Engineer: The target is a SWIM-type domain-containing protein, possibly just one domain of it: MNKDLDRIQSIVSEKRVKLHVFKPTQRKIWTVVGKGQEHWIDPDSNYCSCPGFYFGKLIGKTICYHLESAHLARHQNQVEEIVFSDDEFSDFLSGLIDDL

The starting nanobody, numbered sequentially along its chain: QVQLVESGGGVVQPGRSLRLSCAASGSIFRTLAVGWYRQAPGKQRELVASISSDGSYTNYADSVKGRFTISRDNSKNTMYLQMNSLKPEDTAVYYCYAYGFYRRPDGSLEFPEYWGQGTQVTVSS

Co-folded model of the target and the binder:
């Protein structure tokens, strides 16, 4: 069963990998829209906020399917980039953390 | 609910201009970042331009910088794309896009996302 591959392809094709750019500081927050929630990711440091990433590392996995989706979306130029003002950064970040 | 309706597409010769409009229904338009995406036949949808909710910051694809200008008028719930010096490679369906976030009373985030139906732009060489 290749369920993770199907999930990865669906996430990328449905444009669920989002890059939020906050200007003028150019701070960036990556998210992947999962079922019912956003997951905070950092594809440059291979980090994801999801339980699958944390528990996967305990059993020797280095990447979750959300993070794989972000890598694939970036490779295929399928990342949805949205511009926000820096004034919105604190509310965005604190709301994202509260969803965890 | 927000509905997005594009207009201003058409067939033009290379070097000419078009102005696309995106009219939004609903009172929350001014809280959303908005933008234009395009999709040529057989290609992936790509970002063209976006603009922050208050209009202060813009972002452009490299292929359109200096030729296209995004703007918004929050009093009219409308966003615009001025497309100058059009080239055959600009031929695509152009989609209006809106996206934002707000915190619900229970503390969780909502990420409203809306797409228009698209308007065709054809630049015939």
């Amino acid at each position: 069963m290749n369920k993770d591959l199907d999930r990865i392809q669906s996430i990328v094709s449905e444009k669920r990998v989002k890059l939020h750019v906050f200007k003028p500081t150019q701070r960036k927050i990556w998210t992947v829209v999962g079922k019912g929630q956003e997951h905070w990711i950092d594809p440059d440091s291979n980090y994801c906020s999801c339980p699958g990433f944390y528990f996967g590392k305990l059993i020797g996995k280095t990447i979750c399917y959300h993070l794989e989706s972000a890598h694939l979306a970036r490779h295929q130029n399928q990342v949805e980039e949205i511009v926000f003002s820096d004034d919105e950064f604190s509310d965005f970040l604190s709301g994202l953390i509260d969803d965890l | 609910q927000v509905q997005l309706v594009e207009s201003g597409g058409g067939v033009v010769q290379p070097g000419r201009s078009l102005r696309l409009s995106c009219a939004a229904s609903g009172s929350i338009f001014r809280t959303l970042a908005v933008g234009w995406y395009r999709q040529a036949p057989g290609k992936q949808r790509e970002l063209v331009a976006s603009i922050s909710s208050d209009g202060s910051y813009t972002n452009y694809a490299d292929s359109v910088k200096g030729r296209f200008t995004i703007s918004r008028d929050n009093s009219k719930n409308t966003m615009y794309l001025q497309m100058n010096s059009l080239k055959p490679e600009d031929t695509a369906v152009y989609y209006c896009y809106a996206y934002g976030f707000y915190r619900r009373p229970d503390g969780s985030l909502e990420f409203p996302e809306y797409w228009g139906q698209g308007t065709q732009v054809t630049v015939s060489s």

Analyst: All structures and binding outcomes here are computed predictions, and none has been measured.

Engineer: What happens with Y to F at both positions 57 and 99?

Analyst: The variant is a poorer predicted binder, with no reliable pose. In CDR2, Y57 lies against the target's K23, P24 and S85. In CDR3, Y99 touches target I82 and F84 and hydrogen-bonds to H20. Both mutations remove a hydroxyl, so losing that bond may matter.

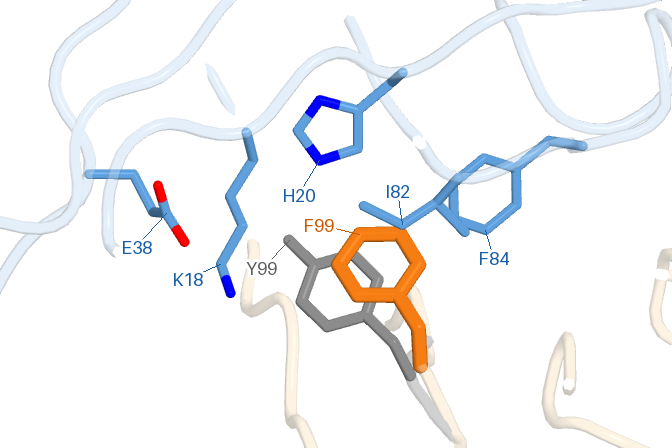
Y to F at position 99, overlaid on the earlier pose near target H20, I82 and F84, with the old side chain gray, the new orange and target residues blue. Dashes in these pictures mark polar contacts in a single prediction; only those that persist from model to model count as bonds in the text.

Engineer: And Y to D at position 99, with F to K at position 101?

Analyst: That is computed to be unfavorable, and the pose is uncertain. The binder's F101, also in CDR3, meets target F84, E88, D91 and F92. Both mutations put charges beside hydrophobic surface, which probably costs more than lysine could gain from nearby acids.

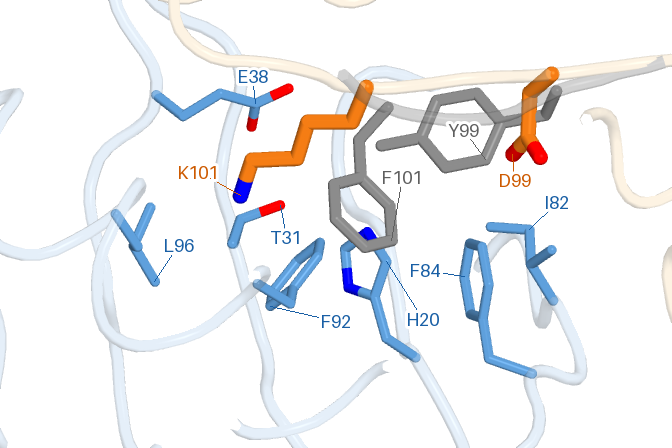
Y to D at position 99 and F to K at position 101, overlaid on the earlier pose near target H20, F84 and F92.

Engineer: What about Y to F at position 99, with F to I at position 111?

Analyst: It is predicted to be harmful, again without a dependable pose. The binder's F111 in CDR3 rests against target E38 and F92. Isoleucine may cover them less well, but the missing hydroxyl at 99 could also be responsible.

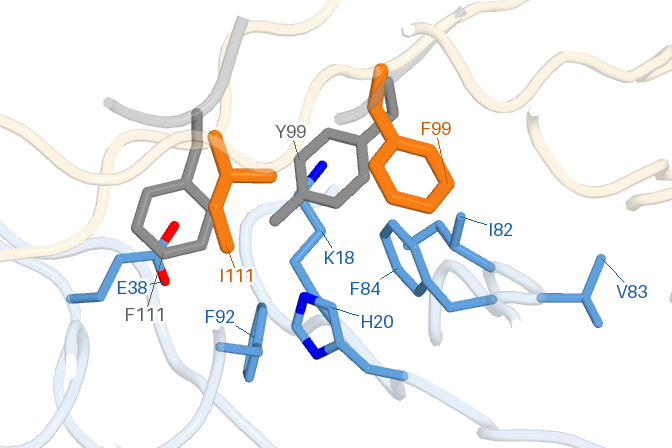
Y to F at position 99 and F to I at position 111, overlaid on the earlier pose near target H20, E38 and F92.

Engineer: Y to L at position 97, and F to W at position 101?

Analyst: This is a better predicted binder and becomes the incumbent. At the base of CDR3, leucine gives up tyrosine's hydrogen bond to target E80. W101 keeps phenylalanine's contacts and adds a hydrogen bond to target E88, while the binder's N59 gains contact with target V83. Neither mutation can be credited alone.

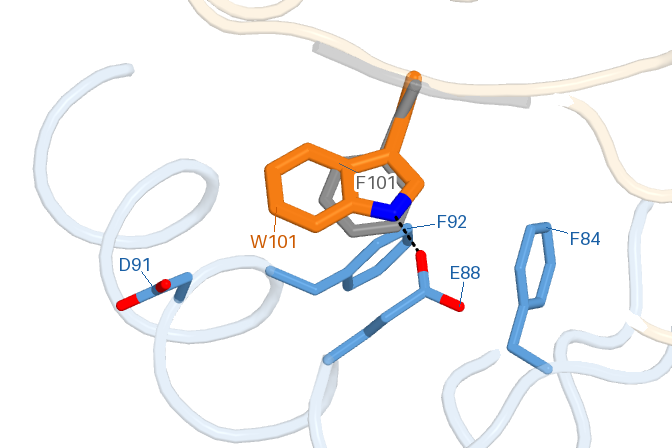
F to W at position 101, with target F84, E88, D91 and F92.

Engineer: How does G to Q at position 107 fare, with F to V at position 111?

Analyst: It is computed to be strongly unfavorable, leaving no trustworthy pose. The binder's G107 only grazes target G95 and may help CDR3 bend. Valine at 111 removes the ring that meets target F92. Either change could be costly.

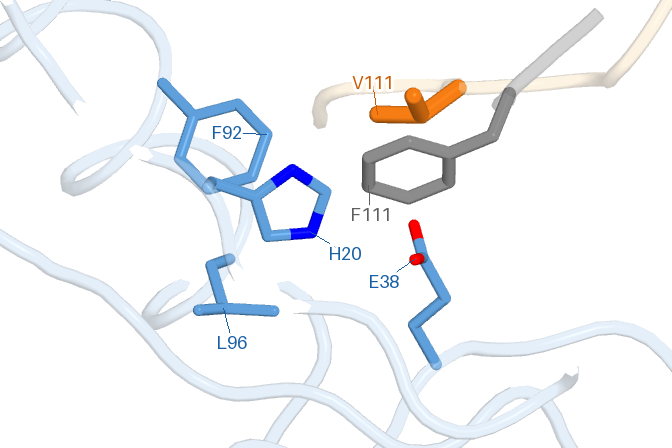
F to V at position 111, with target H20, E38, F92 and L96.

Engineer: A to V at position 33, and S to T at position 52?

Analyst: The pair is predicted to be helpful and joins the incumbent. Both residues previously touched target F84. Now the binder's V33 in CDR1 also reaches target I82, and its T52 in CDR2 reaches target V83. Slightly larger, branched side chains plausibly fit this hydrophobic strand more snugly. Framework R45 gains a salt bridge to target E80, though the binder's T58 loses a backbone bond to target K23.

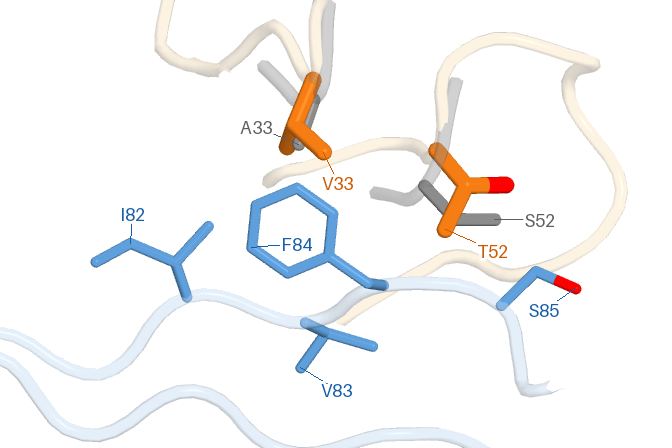
A to V at position 33 and S to T at position 52, with target I82, V83 and F84.

Engineer: Y to L at position 57, with S to D at position 108?

Analyst: That gives a much poorer predicted binder whose placement is unclear. Leucine removes the flat ring lying along target K23, P24 and S85. The binder's S108 in CDR3 touches target D99, so an aspartate there may be repelled.

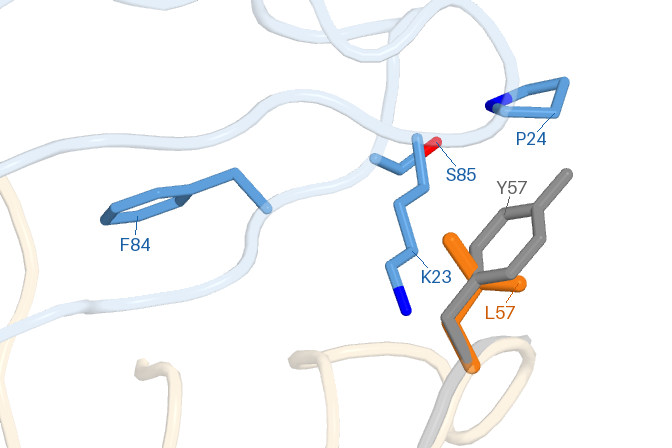
Y to L at position 57, overlaid on the earlier pose near target K23, P24 and S85.

Engineer: W to V at position 101, and R to L at position 103?

Analyst: These are predicted to be very harmful, and no convincing pose emerges. Valine is probably too short to span target F84 and F92, and leucine cannot replace the salt bridge from the binder's R103 to target D98.

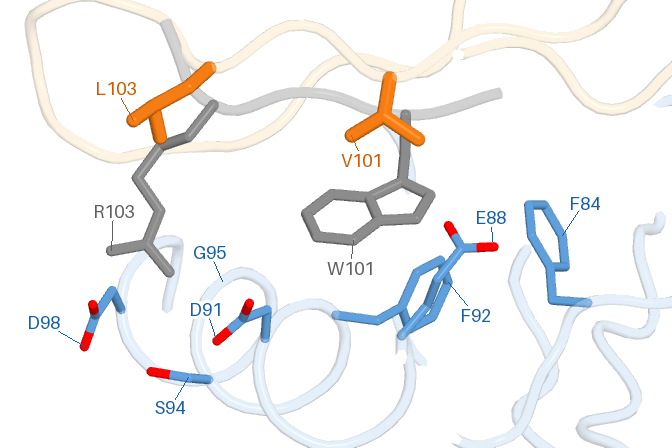
W to V at position 101 and R to L at position 103, overlaid on the earlier pose near target F84, F92 and D98.

Engineer: D to G at position 106, with S to G at position 108?

Analyst: The result is computed to be favorable, so both carry forward. Position 106 has no lasting target contact before or after, and G108 only brushes target G95, D98 and D99. The binder's R103 gains a hydrogen bond to the backbone of target D91, while R45 loses its salt bridge. Added loop flexibility, or one fewer acid near an acidic surface, might explain the gain.

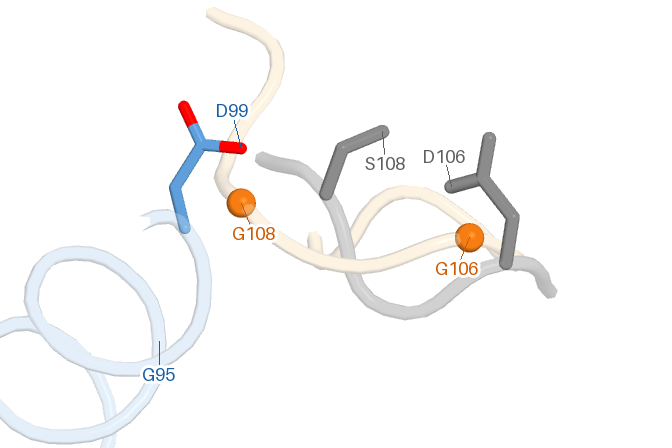
D to G at position 106 and S to G at position 108, with target G95 and D99.

Engineer: R to K at position 103, and L to T at position 109?

Analyst: This variant is a poorer predicted binder. K103 retains the bonds to target S94 and D98 but loses the one to D91. T109 trades leucine's contact with target F92, G95 and L96 for hydrogen bonds to G95 and D99. Those polar contacts apparently do not repay the losses.

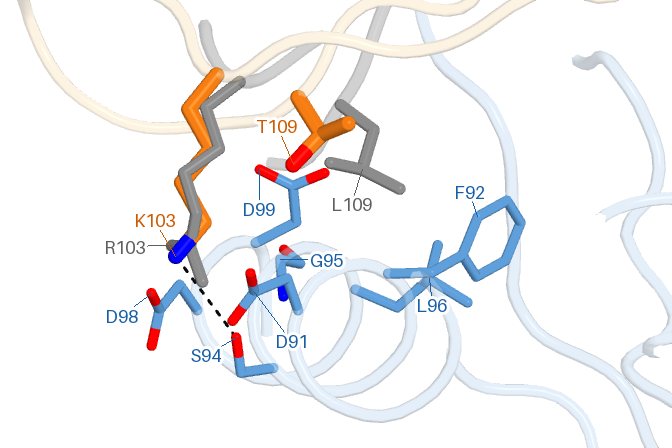
R to K at position 103 and L to T at position 109, with target D91, F92, G95, L96 and D98.

Engineer: T to F at position 52, with G to N at position 108?

Analyst: Together they are computed to be highly unfavorable, with the pose unresolved. A ring may crowd target V83 and F84 where threonine fits, and asparagine may restrict the CDR3 turn.

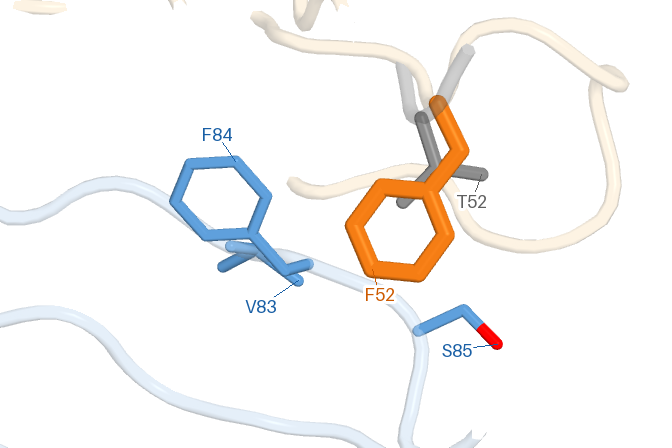
T to F at position 52, overlaid on the earlier pose near target V83, F84 and S85.

Engineer: S to A at position 53, and W to F at position 101?

Analyst: That is predicted to be harmless but no better, so the incumbent stays. In CDR2, position 53 loses a faint contact with target E88. F101 touches the same target residues as tryptophan without bonding to E88, suggesting that the aromatic surface matters more than that bond.

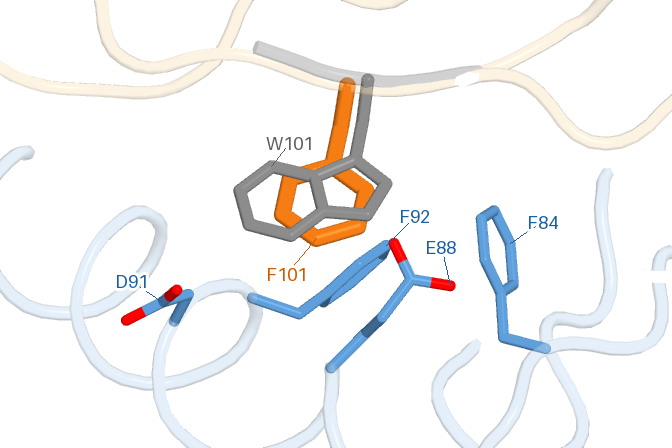
W to F at position 101, with target F84, E88, D91 and F92.

Engineer: R to Y at position 103, with F to T at position 111?

Analyst: It is a far poorer predicted binder, lacking a credible pose. Tyrosine removes the charge that pairs with target D98, and threonine removes the ring against target H20, E38 and F92. Their separate costs are unknown.

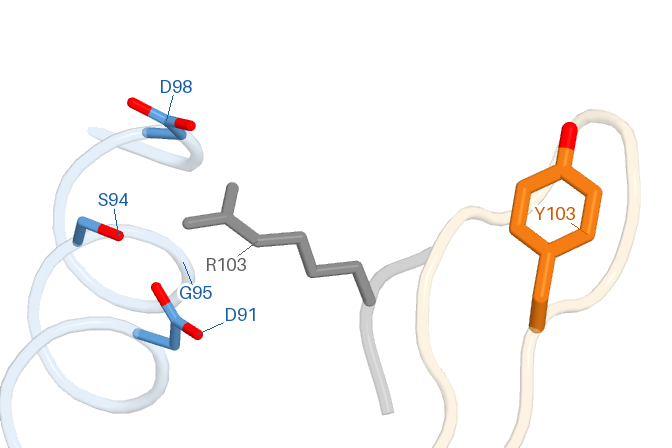
R to Y at position 103, overlaid on the earlier pose near target D91, S94 and D98.

Engineer: S to R at position 56, and G to D at position 108?

Analyst: The combination is predicted to be very harmful. In CDR2, serine only skims target S85, whereas R56 hydrogen-bonds to it and forms a salt bridge with D87. However, the pose shifts, the binder's D108 makes no stable contact, and its R103 loses the bond to target S94. Repulsion from target D98 and D99 may be involved.

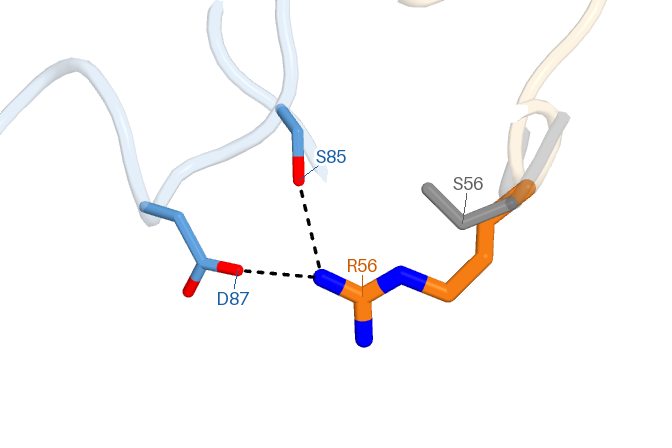
S to R at position 56, with target S85 and D87.

Engineer: And S to R at position 56, with L to Y at position 97?

Analyst: This is computed to be favorable and becomes the incumbent. R56 again pairs with target D87, and the restored Y97 lightly touches target K18 and I82, where leucine had no persistent contact. The binder's R104 gains a salt bridge to target E38. The comparison points toward D108 as the previous variant's problem, though position 97 differs too.

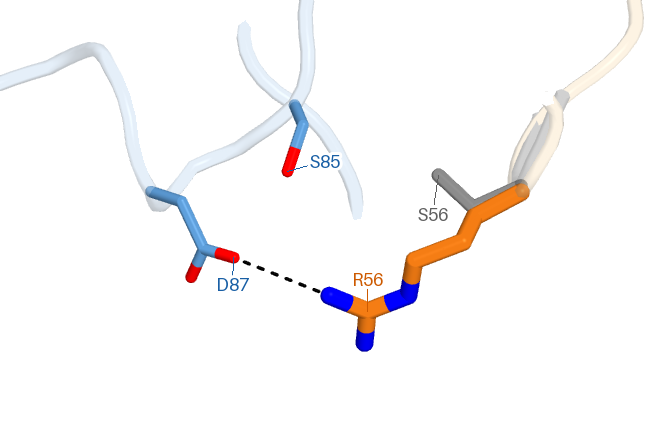
S to R at position 56, with target S85 and D87.

Engineer: Y to F at position 99, with G to Q at position 107?

Analyst: That variant is a much poorer predicted binder. F99 touches target E80 and I82 but loses K18, F84 and H20, including the hydrogen bond. Q107 loses glycine's faint contact with target D99, and the binder's R103 and R104 lose their bonds to target S94 and E38. The hydroxyl may hold Y99 in place, although it is never removed alone.

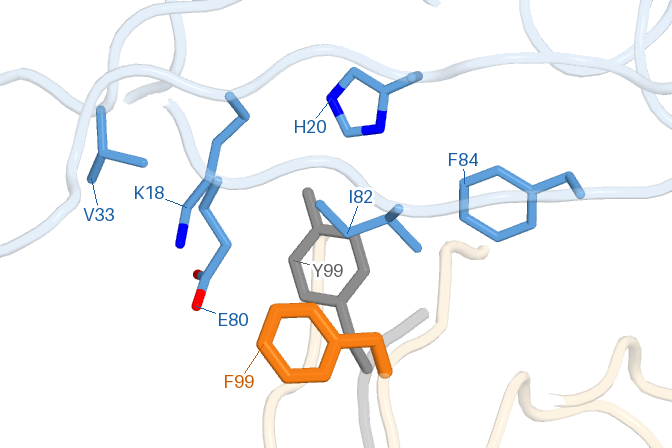
Y to F at position 99, with target K18, H20, E80, I82 and F84.

Engineer: Which design is best overall, and what does this target want?

Analyst: The incumbent, a far better predicted binder than the start, with a confidently modelled interface: QVQLVESGGGVVQPGRSLRLSCAASGSIFRTLVVGWYRQAPGKQRELVASITSDGRYTNYADSVKGRFTISRDNSKNTMYLQMNSLKPEDTAVYYCYAYGWYRRPGGGLEFPEYWGQGTQVTVSS

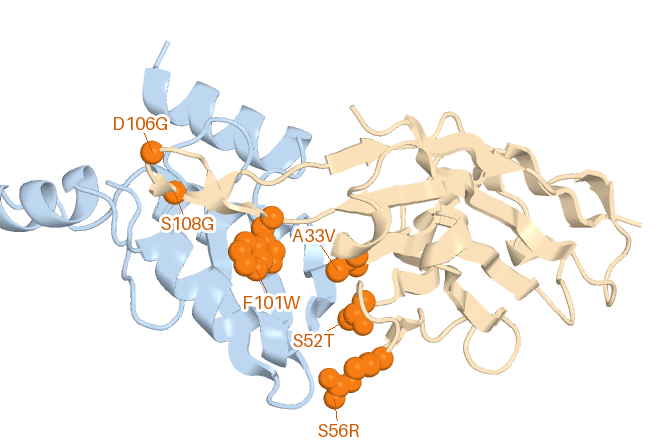
The whole final complex, with the target pale blue, the binder pale orange and side chains that differ from the start as orange spheres.

Analyst: The predictions favor covering the target's hydrophobic I82, V83, F84, F92 and L96. On the binder, that means small branched residues at 33 and 52, tyrosine at 99 bonding to target H20, tryptophan or phenylalanine at 101, leucine at 109 and phenylalanine at 111. Around that core, they favor tyrosine at 57, arginines at 56 and 103 facing target D87 and D98, and glycines at 106 through 108.

They disfavor losing those aromatic rings or the hydroxyl at 99, adding bulk at 52, and placing an acid at 108 near target D98 and D99. Since all mutations come in pairs, each single-position preference remains an inference.